The starting design is an antibody Fv set against a mostly helical surface of an Hpt domain-containing protein from Spirochaetota. All structures and binding effects described here are computed, not measured.

Target: MMLQFWTMNNPAYPFIENLDEVLERLGGNKALLMKLLGKFGTAYRESGAELIRLLREGQREEAYRLVHSIKGVSSNLGIGALYRSAIELEQKMKSGAYDPLLPETVAFCAELDVTLKYL

Starting design: VH: QVQLVQSGGGLVQPGGSLRVSCAASGFTLNDYNMDWVRQAPGKGFEWVGRSNRLLSIWTTEYAASVRGRFTISRHTSEDLLYLELNTVKTEDTAVYFCARGFSISKGFNFITFGLDIWGQGTMVTVSS VL: DIQMTQSPSSVSASVGDRVIITCRASQGISDDLAWYQQKPGRAPRLLIYDASSLLSGVPSRFSGRGSGTEFTLTINSLQPEDFATYYCQQFYFGLWTFGGGTKVEIK

Predicted structure:
């Protein structure tokens, strides 16, 4: 009942796991969380396409850094599905698999698109 | 060459305040996340808090045990990091370390893989 | 919070011995784990990051393994300078936590 009214007064973030824990970690600062999510949207809007371009051009180090950066931010903001897809792709990259058609690459870009649609 | 030099600390009464300072030498402080970690005498480590760069925003985060009582701040022109301890309790008695976050990302997000440079530690004793 | 449990709490060993230290996470943390060495009265020294990556300047007798919830630090052929306390630390999600430590003592 009270959680329903709380969510009606705040933007819905279904892609964030354990929203209350994320807020508590930020000192209960909802404005800061909303600012960080807004910056996530701005910073990574084109990152799916950028990742594909980097992989096609053989820019392995840059591709790895982009995935690793999104992994880290997803962890801090509780974006669980994106985080897990970033882990799977990062593991493939560590093994030497840098391929825009790899299932892990496709899944990561899809999860990023899902997250970005809410931002 | 690359080092963190700490100062401050000492004896403080419960409910009191003090500041621990951490000076960076051989690197630029604002290129790295920075953490405070404490070690009570004869005990293991407890993470206290961090000053980190996330999406071009400097954020501070604190362990629940110190939230609302401790403040981390940077004085970037002097490469100084501070920990302000307020409303201290006897449970806050520890050696306080500042530590640098080891990262491969710069500028936009700093992602820490470990704490690679540590200050020498500063003893804080809370006793009446 | 993610609990980090180290075992053993202490181990008695001789120079030349192989020493294995275990760290268990209360939930999966991928490979987001670091190992530190601390000697009495000193600041810790980072040995290993990402569970298995050896920091530059750390002797090759140190190695790390693991992913998920189970991690090990191995010291192959213990040296006199290796008598210290060893800690793991996770940095997977939000609040970072340390293991309780493993003291490696001379036998």
């Amino acid at each position: 009942m009270m959680l329903q009214f709380w969510t009606m007064n705040n933007p819905a973030y279904p892609f964030i796991e354990n929203l209350d824990e994320v807020l508590e970690r930020l000192g209960g600062n909802k404005a800061l969380l909303m600012k960080l999510l807004g910056k996530f949207g701005t910073a990574y809007r084109e990152s799916g396409a950028e990742l594909i371009r980097l992989l096609r051009e053989g820019q392995r180090e840059e591709a790895y850094r982009l995935v690793h950066s999104i992994k880290g931010v997803s962890s801090n903001l509780g974006i669980g599905a994106l985080y897990r897809s970033a882990i799977e792709l990062e593991q493939k990259m560590k093994s030497g698999a840098y391929d825009p058609l790899l299932p892990e690459t496709v899944a990561f870009c899809a999860e990023l698109d899902v997250t970005l649609k809410y931002l | 060459q690359v080092q963190l030099v700490q100062s401050g600390g000492g004896l403080v009464q419960p409910g009191g305040s003090l500041r621990v300072s951490c000076a960076a030498s051989g690197f630029t402080l604002n290129d790295y996340n920075m953490d405070w970690v404490r070690q009570a005498p004869g005990k293991g480590f407890e993470w206290v808090g961090r000053s980190n760069r996330l999406l071009s925003i400097w954020t501070t985060e604190y362990a629940a045990s110190v939230r609302g009582r401790f403040t981390i701040s940077r004085h970037t022109s002097e490469d100084l990091l501070y920990l302000e301890l307020n409303t201290v309790k006897t449970e806050d008695t520890a050696v306080y370390f500042c530590a640098r976050g080891f990262s491969i990302s710069k500028g936009f997000n700093f992602i820490t893989f470990g704490l690679d440079i540590w200050g020498q530690g500063t003893m804080v004793t809370v006793s009446s | 919070d993610i609990q980090m449990t180290q075992s053993p709490s202490s181990v008695s060993a001789s120079v030349g011995d192989r020493v294995i230290i275990t760290c268990r996470a209360s939930q999966g943390i991928s490979d987001d784990l670091a190992w530190y060495q601390q000697k009495p009265g000193r600041a810790p020294r980072l040995l290993i990051y990402d569970a298995s990556s050896l920091l530059s300047g750390v002797p090759s007798r140190f190695s790390g393994r693991g992913s998920g919830t189970e991690f090990t630090l191995t010291i192959n052929s213990l040296q006199p300078e290796d008598f210290a306390t060893y800690y793991c630390q996770q940095f997977y999600f939000g609040l970072w936590t340390f293991g309780g430590g493993t003291k490696v003592e001379i036998k």

Binder residues are marked HC (heavy chain) or LC (light chain) and numbered sequentially along each chain. Unmarked residues belong to the target.

In CDR-H2, HC Leu54, Leu55 and Ile57 gather around Leu36, while HC Arg50 sits near the similarly charged Arg25. CDR-H3 lies against His68, Ser69, Gly72 and Val73. LC Asp31 and LC Asp32 form salt bridges with Lys94 and Lys71, respectively. In CDR-L3, LC Tyr92 rests on Tyr83 and LC Phe93 on Ser75 and Gly78. Each design is compared with the parent, meaning the best design so far.

The first design combines HC R50Q, HC L54R and LC L95A, and probably binds far more loosely than the parent. No reliable pose emerges, so only the old contacts can guide us. HC Leu54 nestles against Leu36, Val73 and Asn76, a largely nonpolar spot that may suit arginine poorly. Any relief from removing the charge at HC 50 is not enough.

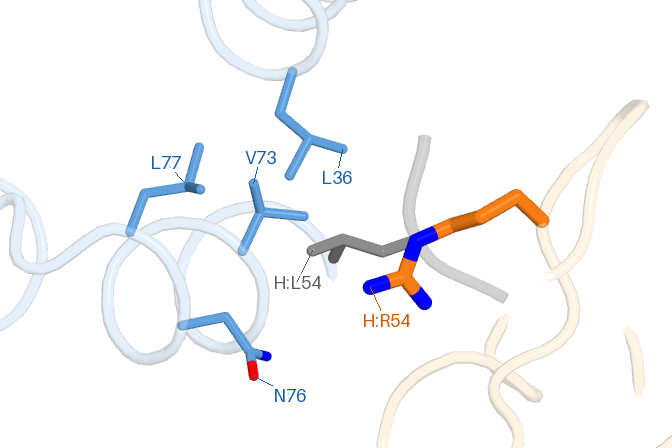
HC L54R overlaid on the parent's pose near Leu36, Val73 and Asn76, with the old side chain gray, the new one orange and target residues blue. Throughout, dashed lines are the polar contacts of just the one model drawn; the text counts only contacts that most of the models share.

With HC L55F and LC S30A, F93H and G94A, recognition of the target is expected to deteriorate. The placement becomes uncertain. In the parent, HC Leu55 fits among Leu36, Lys39, Phe40, Tyr44 and Val73, where a rigid ring might be awkward, though the light-chain mutations could also be responsible.

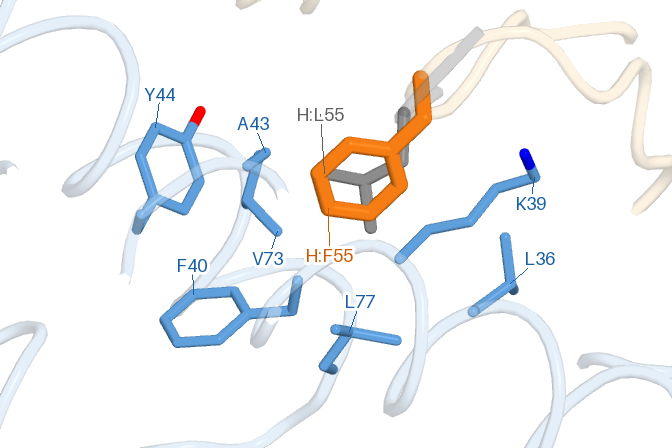
HC L55F among Leu36, Lys39, Phe40, Tyr44 and Val73.

Predicted binding after HC R50L, I57E and F108I falls sharply. HC Ile57 lies on Lys35, Leu36 and Lys39. Glutamate might look like a good partner for the lysines, but their hydrocarbon stems and Leu36 may prefer a nonpolar neighbor. Without a dependable pose, that remains an inference.

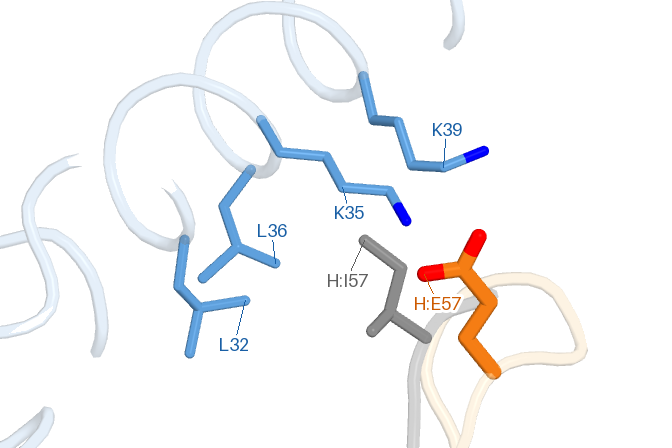
HC I57E on the parent's pose, beside Lys35, Leu36 and Lys39.

A design carrying HC L55A, HC F113H and LC D32F is probably much looser than the parent. It finds no settled position, and each mutation disturbs an existing contact. Alanine cannot fill the space of HC Leu55, HC 113 changes the ring resting on His68, and LC 32 loses the carboxylate that engages Lys71 and Tyr83.

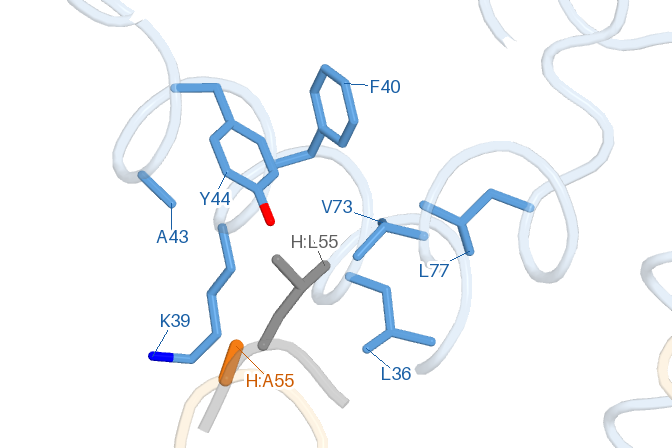
HC L55A on the parent's pose, facing Leu36, Phe40, Tyr44 and Val73.

Make HC L54K, HC F108S and LC F93S, and recognition is predicted to suffer badly. The model cannot place this Fv with confidence. HC Phe108 has no lasting contact to lose, so the likelier culprits are the charge at HC 54 and the missing ring over Ser75 and Gly78.

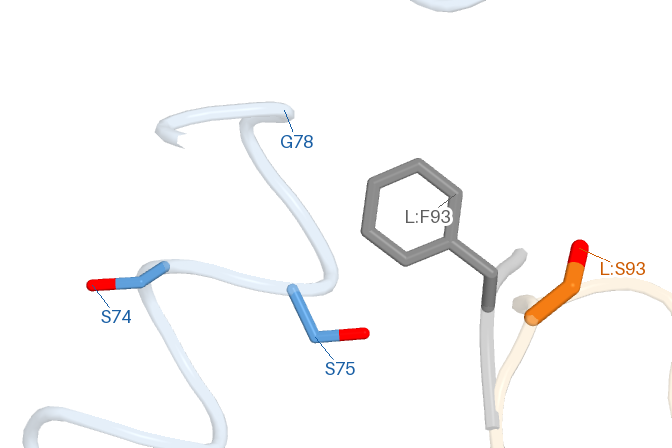
LC F93S on the parent's pose, next to Ser75 and Gly78.

After HC L54K, HC D116E and LC S30N, computed binding drops steeply, again without a trustworthy pose. HC Asp116 holds no contact with the target, and LC Ser30 only grazes Ile87 and Gln91. That puts most suspicion on the lysine beside Leu36 and Val73.

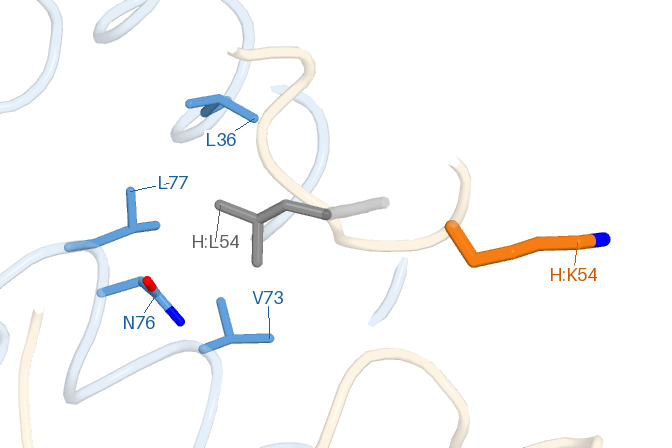
HC L54K on the parent's pose, near Leu36, Val73 and Asn76.

Together, HC L54G and LC Y92H, G94D and L95Y probably loosen binding. The pose is unresolved. Glycine adds no charge at HC 54, so simply losing the leucine's packing may be costly. CDR-L3 also changes substantially, including the ring on Tyr83, which keeps the cause open.

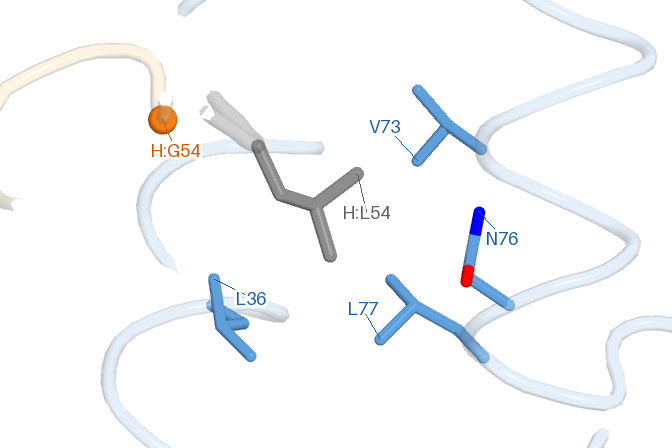
HC L54G on the parent's pose, opposite Leu36, Val73 and Asn76.

With HC I111N, LC I29L and LC S30D, recognition is expected to improve. Where serine only brushed the surface, LC Asp30 forms a salt bridge with Lys71, hydrogen-bonds to Tyr83 and packs against Tyr83 and Ile87. LC Leu29 newly reaches Arg84. Meanwhile, HC 111 lets go of His68 and Gly72, and LC Asp32 loses its hydrogen bond to Tyr83. A carboxylate beside Lys71 is a plausible source of the gain, though it is not tested alone. This design becomes the parent.

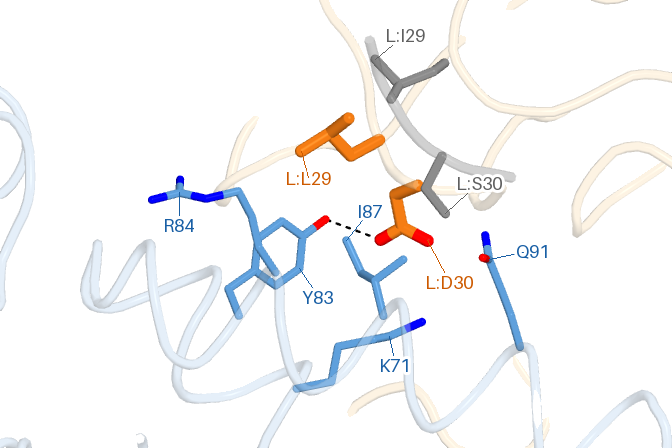
LC S30D and I29L with Lys71, Tyr83, Arg84 and Ile87.

Modelled binding after HC Y32H, L54K and F108S deteriorates severely, and no clear pose survives. In this parent, HC Leu54 also touches Leu77, and HC Phe108 lies on Gly72 and Asn76. Lysine and serine would make poor substitutes for that packing.

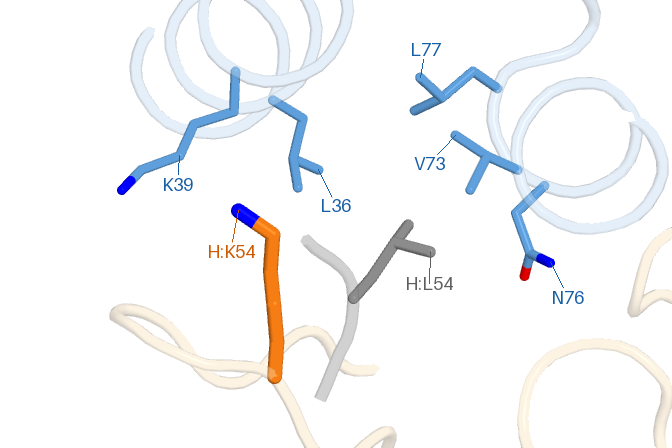
HC L54K on the parent's pose, amid Leu36, Val73, Asn76 and Leu77.

The combination of HC F108V with LC L29I, F93S and L95P is probably far looser than the parent. Its placement is unreliable. LC Phe93 now spreads across Glu17, Ser75, Gly78, Gly80 and Tyr83, with a backbone hydrogen bond to Ser75. Serine cannot cover that area, and the nearby proline may reshape the loop.

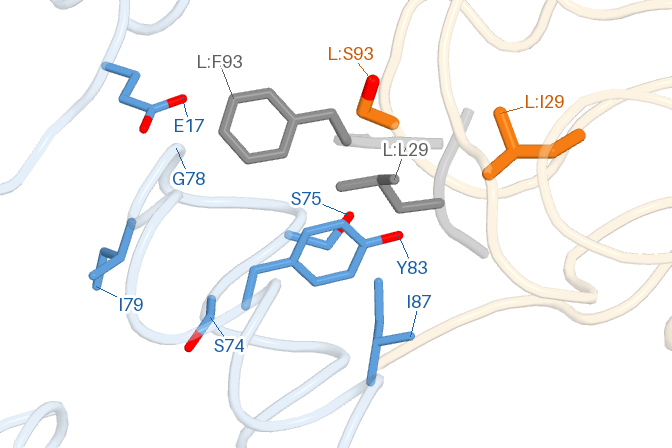
LC F93S and L29I on the parent's pose, near Ser75, Gly78, Tyr83 and Ile87.

Introduce HC L54S, LC D30W and LC F93T, and recognition should, by prediction, decline steeply. No convincing pose is found. Two nonpolar contact residues become small and polar, and tryptophan cannot reproduce the salt bridge to Lys71. Any of these could account for the loss.

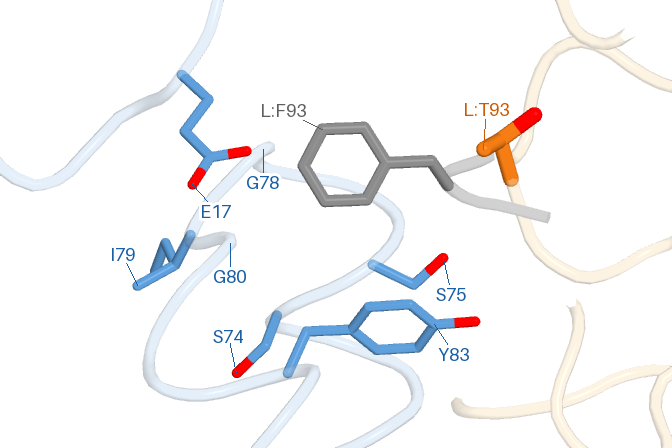
LC F93T on the parent's pose, by Glu17, Ser75, Gly78 and Tyr83.

Predicted binding after HC N52H, G107P and F113Y improves. HC His52 skims Asn76 as the asparagine did, while HC Pro107 and HC Tyr113 pick up faint contacts with Arg65 and with Lys71 and Gly72, respectively. HC Phe108 shifts from Gly72 to Arg65, and HC Thr59 leaves Leu32 and Leu36. These contacts do not readily explain the gain, although proline may stiffen CDR-H3. All three mutations pass into the new parent.

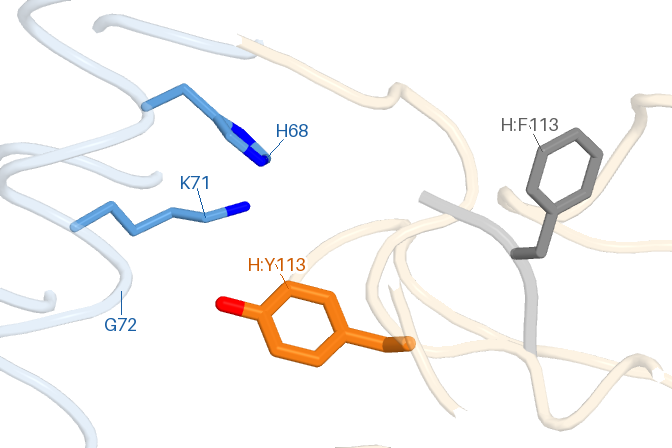
HC F113Y near His68, Lys71 and Gly72, with the old binder overlaid on the new pose.

With HC R50K, F108I and T112A, binding is probably indistinguishable from the parent's. HC Lys50 keeps the hydrogen bond to Asn76 without crowding the charge of Arg25. HC Ile108 retains Arg65 but loses His68, and HC Ala112 cannot hydrogen-bond to His68 as threonine did. The effects may cancel or each be small, and the parent stays.

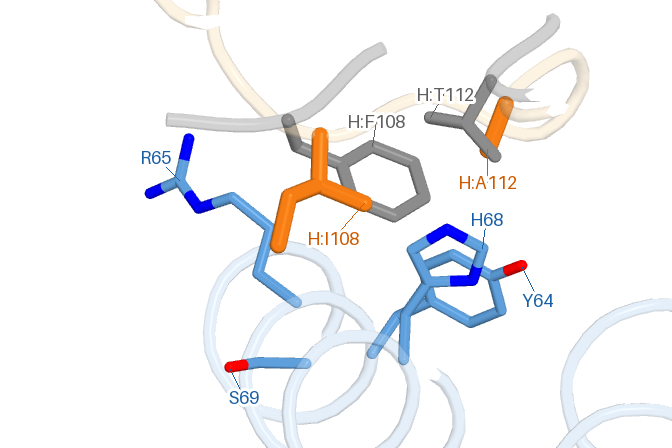
HC F108I and T112A alongside Arg65, His68 and Ser69.

Under HC P107G, HC F108V and LC F93P, recognition is expected to worsen. HC Gly107 drifts out of contact, and HC Val108 trades packing on Arg65 and His68 for a light touch on Ser69. LC Pro93 merely grazes Arg25, Ser75 and Tyr83, giving up both the broad packing and the backbone hydrogen bond to Ser75. Thinner contact from both loops probably explains the decline.

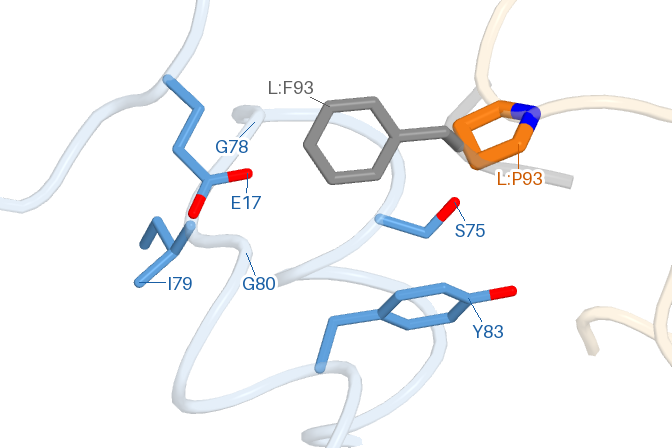
LC F93P facing Glu17, Ser75, Gly78 and Tyr83.

After HC L54A, LC F91L and LC F93Y, computed binding falls a long way and the pose is in doubt. Alanine is nonpolar but probably too short to span Leu36, Val73 and Asn76. Tyrosine preserves the ring at LC 93, and LC Phe91 has only marginal contacts, but neither mutation can be cleared.

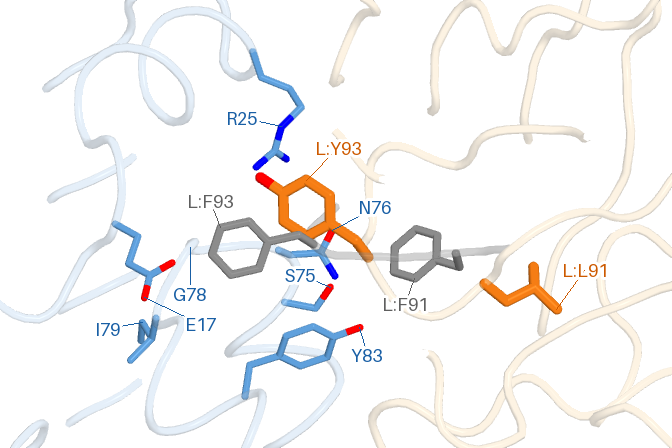
LC F93Y and F91L on the parent's pose, near Ser75, Asn76, Gly78 and Tyr83.

A design with HC L55F, HC F108H, LC D30N and LC L95D probably binds much more loosely than the parent. It has no dependable pose. Phenylalanine may again fit poorly in the niche around Phe40, and asparagine at LC 30 keeps the shape of aspartate but not the charge that pairs with Lys71.

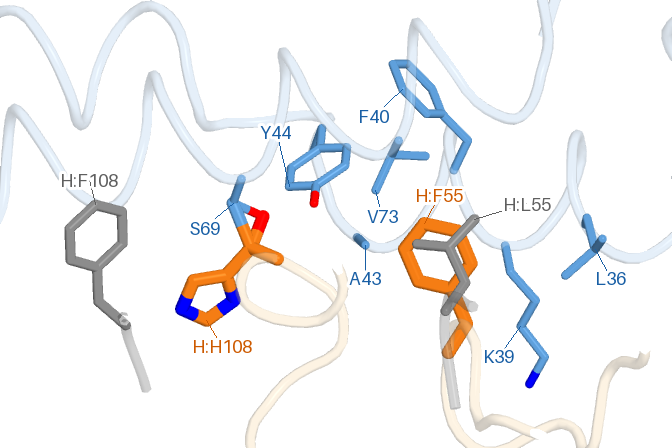
HC L55F and F108H with Leu36, Phe40, Tyr44, Ser69 and Val73.

With HC K106D, HC F108Y, LC D31N and LC Y92W, recognition is predicted to improve. LC Trp92 keeps Tyr83 and extends its larger ring to Ile87. LC Asn31 settles on Gln91, giving up the salt bridge to Lys94 but also the like-charge encounter with Glu90. HC Asp106 stays out of contact, and HC Tyr108 only brushes Arg65, so the light chain offers the likelier explanation. All four mutations are kept.

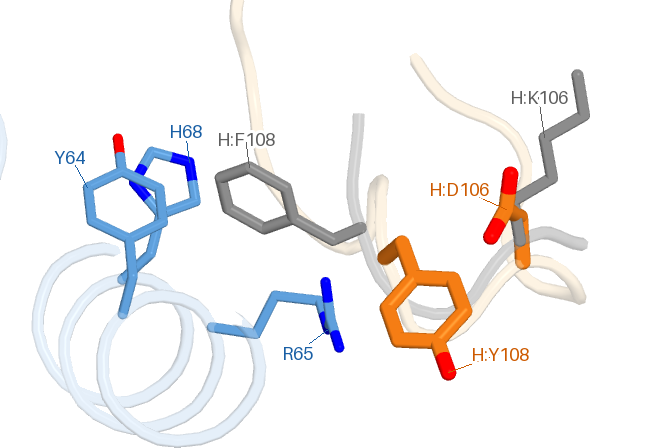
HC F108Y and K106D near Tyr64, Arg65 and His68.

That design is the overall best, with a confidently modelled interface and predicted binding far better than the start's. It carries HC N52H, K106D, G107P, F108Y, I111N and F113Y, plus LC I29L, S30D, D31N and Y92W.

Final design: VH: QVQLVQSGGGLVQPGGSLRVSCAASGFTLNDYNMDWVRQAPGKGFEWVGRSHRLLSIWTTEYAASVRGRFTISRHTSEDLLYLELNTVKTEDTAVYFCARGFSISDPYNFNTYGLDIWGQGTMVTVSS VL: DIQMTQSPSSVSASVGDRVIITCRASQGLDNDLAWYQQKPGRAPRLLIYDASSLLSGVPSRFSGRGSGTEFTLTINSLQPEDFATYYCQQFWFGLWTFGGGTKVEIK

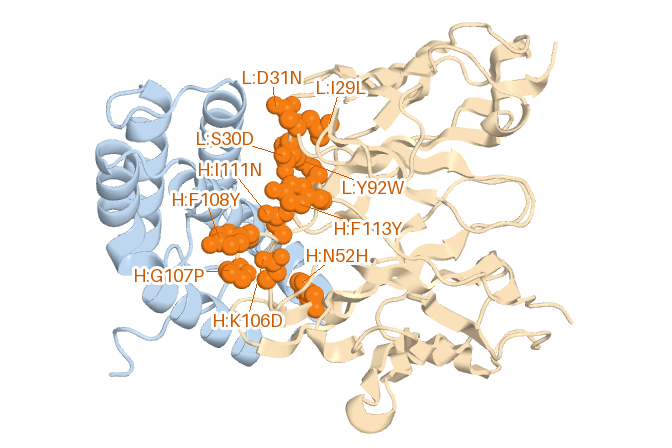
The final complex, with the target pale blue, the binder pale orange and side chains that differ from the start shown as orange spheres.

So what does this target want? Although no mutation is tested alone, the predictions favor medium-sized aliphatic side chains against Leu36, Phe40, Val73 and the neighboring lysines: HC Leu54, Leu55 and Ile57. They also favor LC Phe93 across Gly78, Gly80 and Tyr83, with the CDR-L3 backbone hydrogen-bonded to Ser75, and a large aromatic at LC 92 covering Tyr83 and Ile87.

Carboxylates appear best placed at LC 30 and 32, beside Lys71, while a neutral amide suits LC 31, near Glu90. In the final model, LC Asp50 pairs with Lys94, and the framework residues HC Glu61 and HC Arg67 pair with Arg25 and Glu21, respectively. CDR-H3 seems more adaptable, with HC Phe110 on Val73, HC Tyr113 hydrogen-bonded to His68, and some latitude at HC 108 and 111.

The predictions argue against charging or shrinking the CDR-H2 cluster, putting phenylalanine at HC 55, removing the acids beside Lys71, or replacing LC Phe93. Every design that includes one of those mutations is predicted to bind worse than its parent.